# Editing a nanobody against a TfoX-like protein

The target is a TfoX-like protein from Alphaproteobacteria.

Target sequence: MAHTLSSLRNIGPSSAALLKEAGIETVADLREMGAADAYGRLKFMFPDRVSLNMLYALNGALADIPWRAITPEMRQVWRRQAGLED

Starting nanobody, numbered sequentially along the chain: QVQLQESGGGLVQPGGSLRLSCAASGRISRASVLGWFRQAPGKGREFVASIDWLNGGTDYTDSVKGRFTISRDNAKNTMYLQMNNLKPEDTATYYCARRRFTAYGLIPVNNHHWGQGTQVTVSS

Predicted complex (target, then binder):
């Protein structure tokens, strides 16, 4: 059985549920897709329920970086990777 | 990374039909959107149709609506394009590719992930 998404740091039950609704059901699915594309899929499907905090949470989860260690510079890099410049 | 291979092209008369296939080398994630694109000689690559692997939702460029049908077979990791009532204007090399998601819309994977494509020629 694949590890559940809620086992990742920064990913709570509500975020895990949105990921599952988008077809991203396991940690392996999320790693294969990557944070930028997963965020884009979620934002496309649920524009009113998905904020930039989800992008940062997904990147932190895959890199095993706790919320308190995420810097403004990291957030800017992740926004650029997701195509959200300006 | 999953590789995509196009097949099923050929030479047909106007009004004829062809079915294109896009076979993946492995499992396609349910979160994926795959698409067909085409390029006529001397022109840029243009979007033809796409299918959302999760829910089966489809989208088509206007010039093919009602004539082309995109479909999938999840068990075979294969996407299809049924092309009916073909016209000389449909003559092109057809490619399949995974689309990426952005806040501004869907985009294809970058150009170095394009395959050789499959040629569709509708006779003059």
């Amino acid at each position: 059985m694949a590890h559940t998404l809620s086992s990742l740091r920064n990913i709570g039950p509500s975020s895990a549920a949105l990921l599952k609704e988008a077809g991203i059901e396991t940690v392996a699915d999320l790693r294969e897709m990557g944070a930028a594309d997963a965020y884009g899929r979620l934002k496309f499907m649920f524009p009113d329920r998905v904020s930039l905090n989800m992008l940062y949470a997904l990147n932190g989860a895959l890199a095993d970086i706790p919320w308190r260690a995420i810097t403004p510079e990291m957030r800017q890099v992740w926004r650029r990777q997701a195509g959200l410049e300006d | 990374q999953v590789q995509l291979q196009e097949s099923g092209g050929g030479l047909v008369q106007p009004g004829g039909s062809l079915r294109l296939s896009c076979a993946a080398s492995g499992r396609i994630s349910r979160a994926s959107v795959l698409g067909w694109f085409r390029q006529a000689p001397g022109k840029g690559r243009e979007f033809v149709a796409s299918i959302d692997w999760l829910n089966g939702g489809t989208d088509y460029t206007d010039s093919v609506k009602g004539r082309f049908t995109i479909s999938r077979d999840n068990a075979k990791n294969t996407m299809y394009l049924q092309m009916n009532n073909l016209k000389p204007e449909d003559t092109a090399t057809y490619y399949c590719a995974r689309r990426r998601f952005t806040a501004y819309g869907l985009i294809p994977v970058n150009n170095h992930h394009w395959g050789q494509g499959t040629q569709v020629t509708v006779s003059s």

All structures and binding effects described here are predicted by computation, not measured.

## 1. R to S at position 100

Changing R to S at position 100, in CDR3, leaves predicted binding about the same. The arginine rests against target D37 and forms a salt bridge with it, while serine offers D37 a hydrogen bond, which may be enough to compensate. The starting nanobody remains the reference, meaning the best design so far, on which each edit is made.

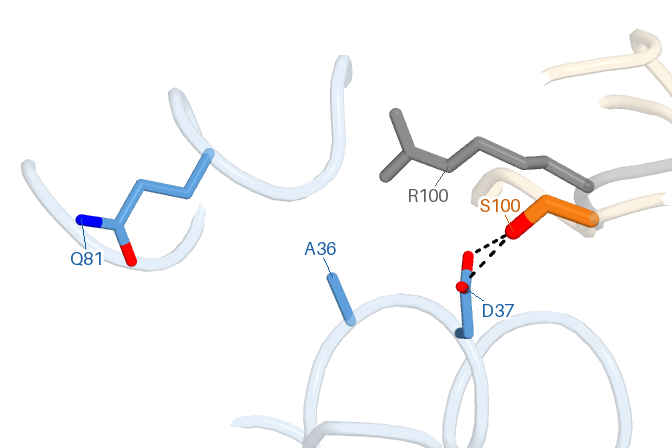
R to S at position 100 beside target A36, D37 and Q81, with the old side chain in gray, the new one in orange and target residues in blue. These views use one predicted model apiece and draw its polar contacts as dashes; a bond that most other predictions lack is treated as absent in the text.

## 2. D to R at position 52

Replacing D with R at position 52, in CDR2, is predicted to destabilize the complex severely. The aspartate forms a salt bridge with target R41. Arginine would put positive charge against positive charge, a likely reason why this design has no reliable placement on the target.

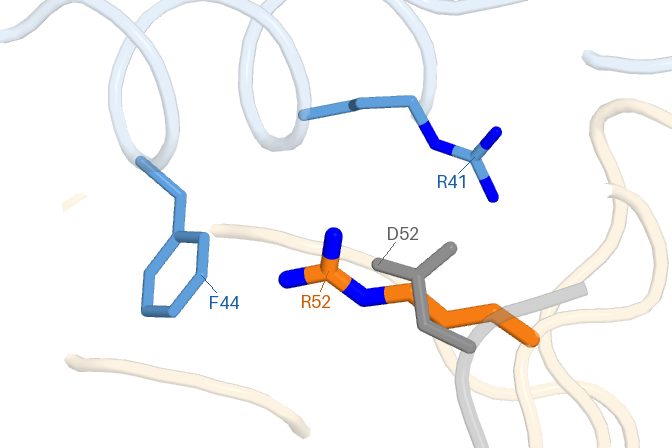
D to R at position 52, with target R41 and F44.

## 3. Y to Q at position 104

With Y changed to Q at position 104, in CDR3, the modelled interaction is essentially unchanged. Tyrosine lies against target L84, near the end of the chain, whereas glutamine hydrogen-bonds to the backbone of target G83. A polar contact seems to serve about as well as a hydrophobic one here, and the reference keeps Y104.

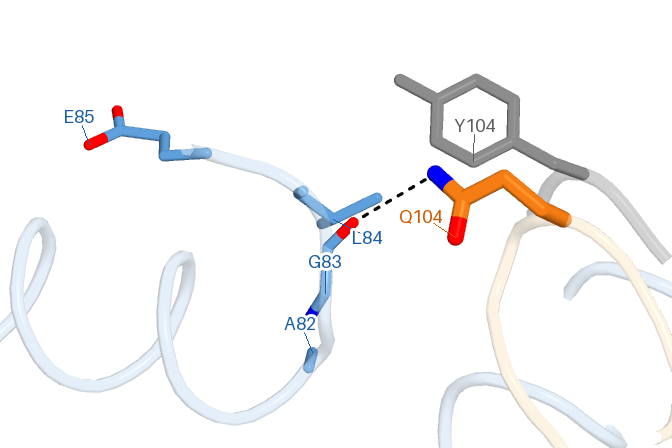
Y to Q at position 104, with target A82, G83, L84 and E85.

## 4. A to W at position 31

An edit from A to W at position 31, in CDR1, is predicted to impair binding. Alanine's methyl group nestles against target G23 and M33. With tryptophan the binding arrangement becomes uncertain, perhaps because its large ring system cannot fit the same space.

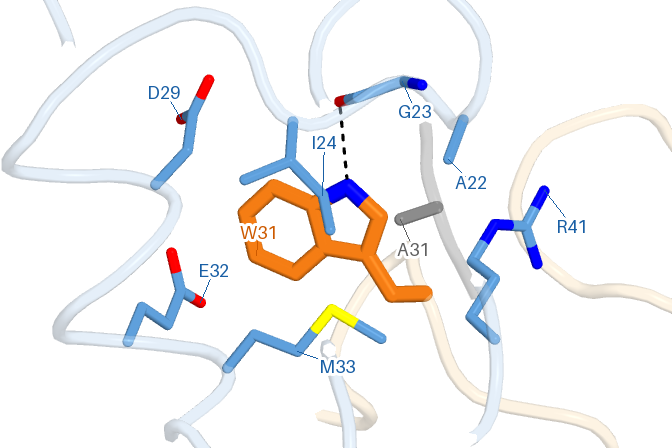
A to W at position 31, with target A22, G23, I24, D29, E32, M33 and R41.

## 5. V to Y at position 33

The modelled interaction gets weaker when V becomes Y at position 33, in CDR1. Valine only grazes target R41, and the tyrosine design does not dock convincingly. A larger side chain may crowd R41, which the nanobody's D52, L54 and F101 already engage.

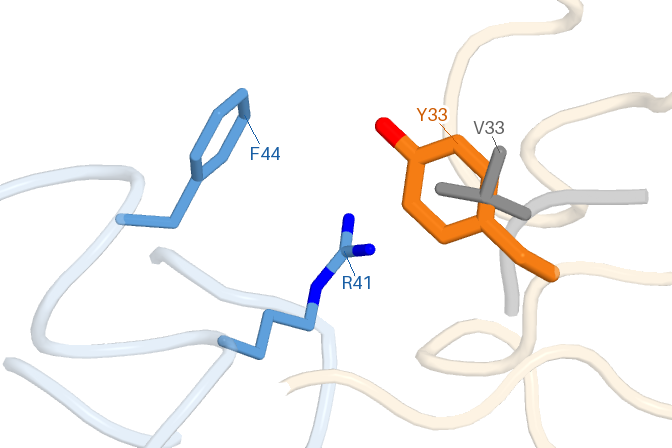
V to Y at position 33, with target R41 and F44.

## 6. A to I at position 31

Changing A to I at position 31 is predicted to impair binding greatly. Alanine's fit against target G23 and M33 gives way to an uncertain pose. Both isoleucine and tryptophan suggest that room is limited. Size alone cannot explain why isoleucine fares worse, though its branching close to the backbone may matter.

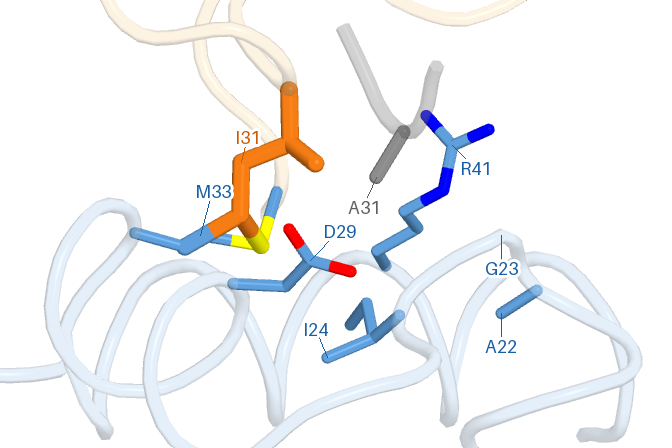
A to I at position 31, with target A22, G23, I24, D29, M33 and R41.

## 7. L to Y at position 54

Going from L to Y at position 54, in CDR2, makes the modelled interaction much weaker. Leucine sits against target A22, R41 and M45, a patch that is largely nonpolar if the arginine's carbon stem is included. The tyrosine design has no dependable pose, possibly because a long, flat ring matches this patch poorly.

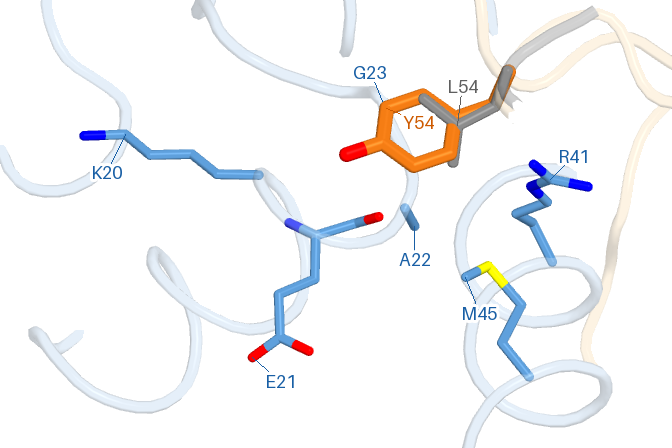
L to Y at position 54, laid onto the reference's pose, with target K20, E21, A22, G23, R41 and M45.

## 8. L to E at position 54

Swapping L for E at position 54 is predicted to destabilize the complex sharply. Glutamate might seem a natural partner for target R41, but no clear binding arrangement emerges. It would bring a charge against target A22 and M45, where leucine offers hydrocarbon. Together with tyrosine, this suggests that both shape and hydrophobicity count.

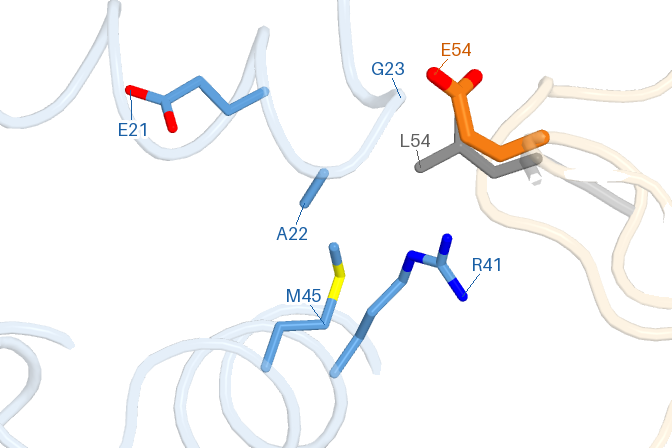
L to E at position 54, with target E21, A22, G23, R41 and M45.

## 9. S to R at position 32

Changing S to R at position 32, in CDR1, is predicted to improve binding. Serine makes no lasting contact with the target. Arginine forms salt bridges with target E32 and D37, hydrogen-bonds to the backbone of target E32 and M33, and lies along M33 and D37. A long, positive side chain appears well suited to this acidic stretch.

Other nanobody residues gain contacts too: S29 meets target M33, R98 pairs with target E32, and R100 hydrogen-bonds to the backbone of target Q81. This design becomes the reference.

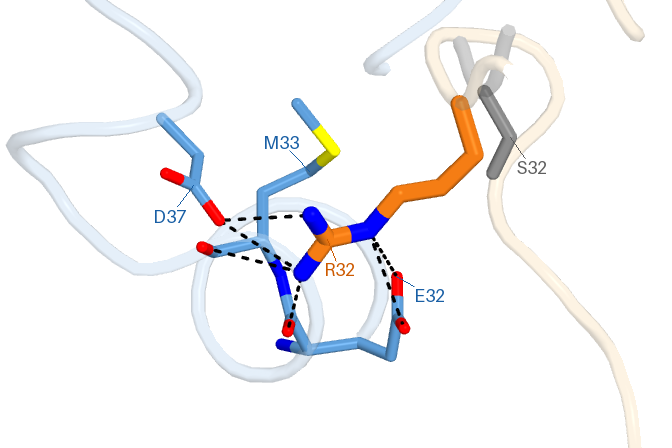
S to R at position 32, with target E32, M33 and D37.

## 10. G to Y at position 105

An edit from G to Y at position 105, in CDR3, is predicted to impair binding severely. Glycine has no steady hold on the target and the tyrosine design's placement is uncertain, so contacts do not explain the loss. The loop may need glycine's flexibility or small size.

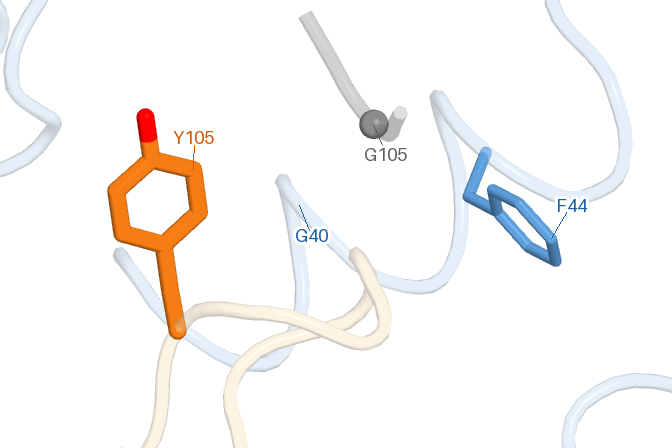
G to Y at position 105, laid onto the reference's pose, with target G40 and F44.

## 11. R to W at position 30

The modelled interaction gets far weaker when R becomes W at position 30, in CDR1. Arginine lies against G23 and forms a salt bridge with E25, both in a target loop. Tryptophan cannot supply that charge pairing, which may be why the design finds no convincing pose.

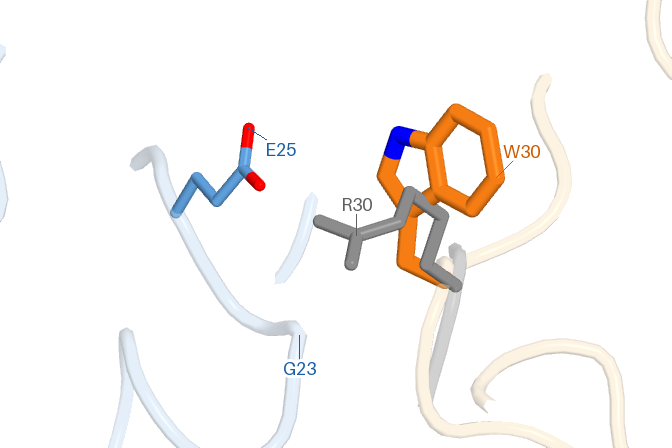
R to W at position 30, laid onto the reference's pose, with target G23 and E25.

## 12. S to A at position 29

Changing S to A at position 29, in CDR1, is predicted to destabilize the complex greatly. Serine hydrogen-bonds to the backbone of target G23 and touches target M33, while the alanine design cannot be placed reliably. Alanine probably suffers because it gives up the hydroxyl and adds no surface in return.

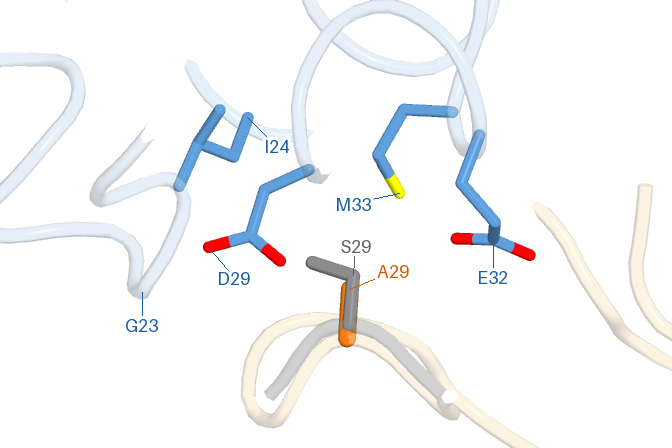
S to A at position 29, laid onto the reference's pose, with target G23, I24, D29, E32 and M33.

## 13. R to N at position 100

Replacing R with N at position 100 makes the modelled interaction much weaker. In this reference, arginine lies against target D37, forms a salt bridge with it and reaches the backbone of target Q81. The asparagine design has no trustworthy pose. Loss of charge is not a full explanation, since serine is tolerated in design 1. That design lacks the nanobody's R32, however, so either the side chain or its surroundings could account for the difference.

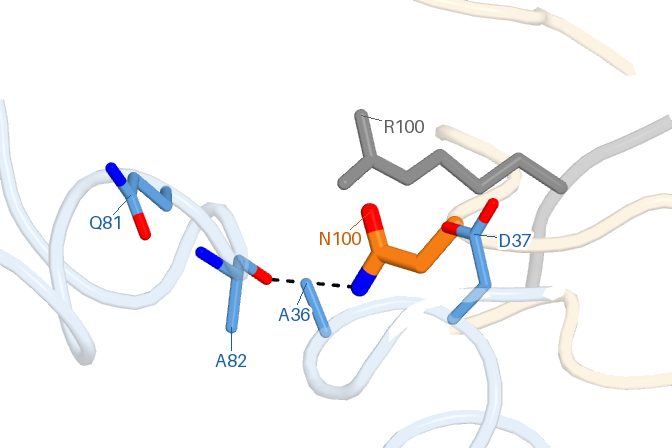
R to N at position 100, with target A36, D37, Q81 and A82.

## 14. F to L at position 101

An edit from F to L at position 101, in CDR3, is predicted to impair binding. The phenylalanine ring covers target G40, R41 and F44. Leucine still touches R41 and F44, and its backbone hydrogen-bonds to that of R41, but it loses G40.

The pose also shifts: the nanobody's R30 loses its salt bridge with target E25, and its R32 no longer rests against target D37. The flat ring may therefore help position the whole nanobody.

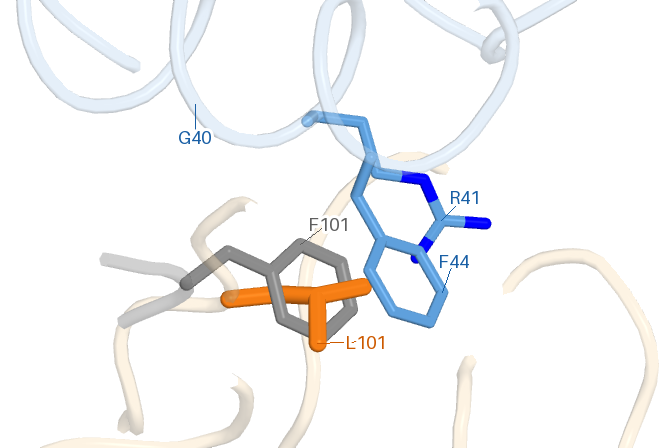
F to L at position 101, with target G40, R41 and F44.

## 15. R to S at position 30

Changing R to S at position 30 is predicted to destabilize the complex severely. Arginine's contacts with target G23 and E25 give way to an uncertain arrangement. Since small serine and bulky tryptophan both fare badly, the missing salt bridge is a more plausible common cause than crowding.

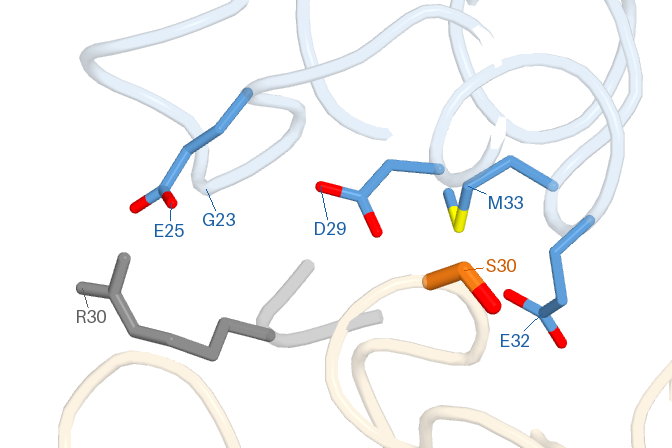
R to S at position 30, laid onto the reference's pose, with target G23, E25, D29, E32 and M33.

## 16. R to M at position 99

The modelled interaction gets stronger when R becomes M at position 99, in CDR3. Neither side chain keeps a contact with the target, so direct contacts do not explain the gain. Removing the charge between the nanobody's R98 and R100 might help the loop settle. This design becomes the reference, carrying R32 and M99.

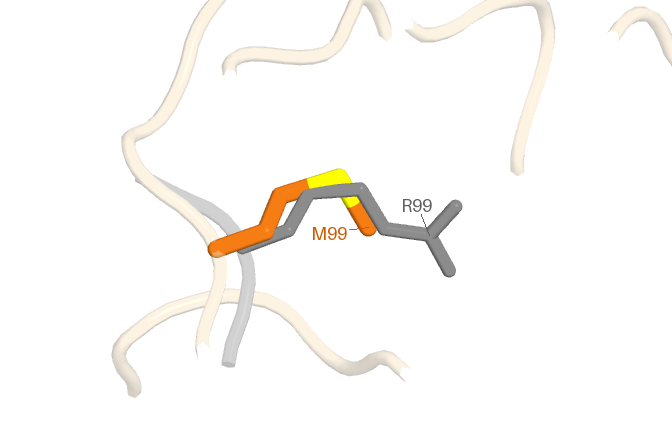
R to M at position 99, with no target residue close enough to be drawn.

## 17. S to V at position 29

Changing S to V at position 29 is predicted to stabilize the complex greatly. In this reference, serine touches only target M33, while valine fits against target D29, E32 and M33. The nanobody's R32 loses its hydrogen bond to the backbone of target M33, apparently an affordable cost.

Like alanine, valine lacks a hydroxyl, but its branched side chain seems to fill space that alanine cannot. The comparison is imperfect because the alanine design lacks M99. The valine design becomes the reference.

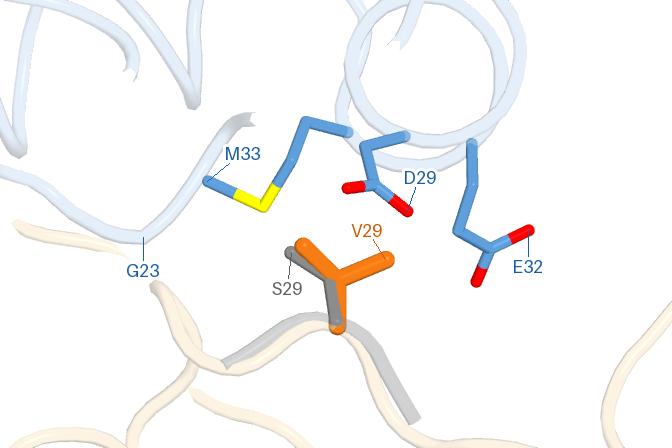
S to V at position 29, with target G23, D29, E32 and M33.

## 18. F to L at position 101

Made on the updated reference, the edit from F to L at position 101 is predicted to impair binding severely. Phenylalanine again covers target G40, R41 and F44, and this time the leucine design has no reliable pose. The nanobody's V29 and M99 evidently do not make the ring dispensable.

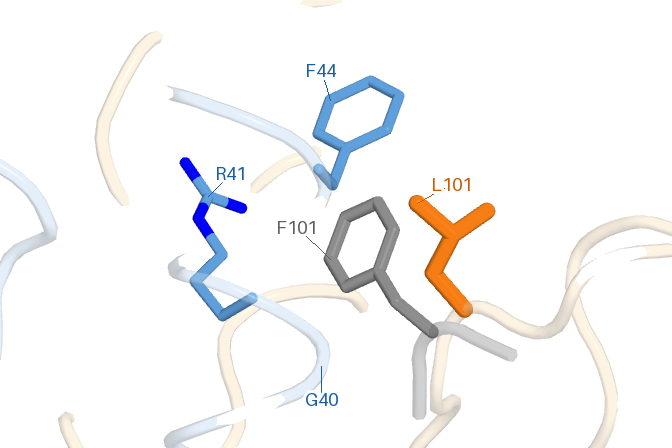
F to L at position 101, laid onto the reference's pose, with target G40, R41 and F44.

## The best design

Design 17 is the best overall, combining S to V at position 29, S to R at position 32 and R to M at position 99. It is predicted to bind far better than the starting nanobody, and its interface is modelled with confidence.

Final sequence: QVQLQESGGGLVQPGGSLRLSCAASGRIVRARVLGWFRQAPGKGREFVASIDWLNGGTDYTDSVKGRFTISRDNAKNTMYLQMNNLKPEDTATYYCARMRFTAYGLIPVNNHHWGQGTQVTVSS

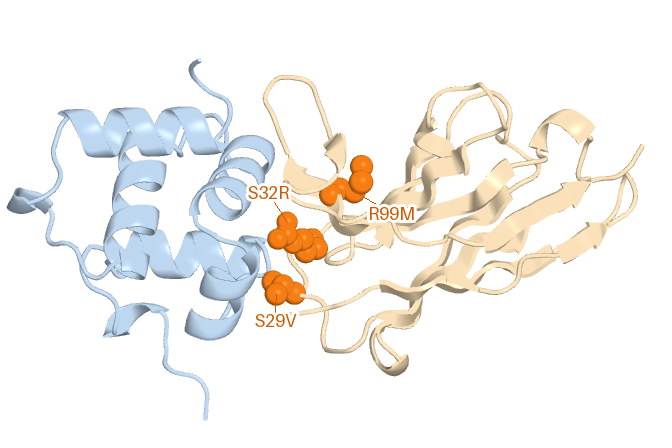
The whole final complex, with the target in pale blue, the nanobody in pale orange and the side chains that differ from the start as orange spheres.

## What this target wants from a binder

The predictions favor positive side chains facing the target's acidic residues. In the best design, nanobody R27 pairs with target D29, R30 with E25, R98 with E32, and both R32 and R100 with D37. Edits support arginine most clearly at positions 30 and 32. The evidence at 100 is mixed, and 27 and 98 are untested. Target R41 calls for the opposite charge, supplied by nanobody D52.

Among these charges, the predictions favor closely fitted nonpolar side chains: valine at 29 against target D29, E32 and M33, alanine at 31 against G23, I24 and M33, leucine at 54 against A22, R41 and M45, and phenylalanine at 101 against G40, R41 and F44. Methionine is preferred to arginine at 99 without a steady target contact, and position 104 accepts tyrosine or glutamine.

They disfavor added bulk at nanobody positions 31, 33 and 105, loss of arginine at 30, and charge reversal at 52. Alanine at 29, tyrosine or glutamate at 54, asparagine at 100 and leucine at 101 are also expected to weaken binding.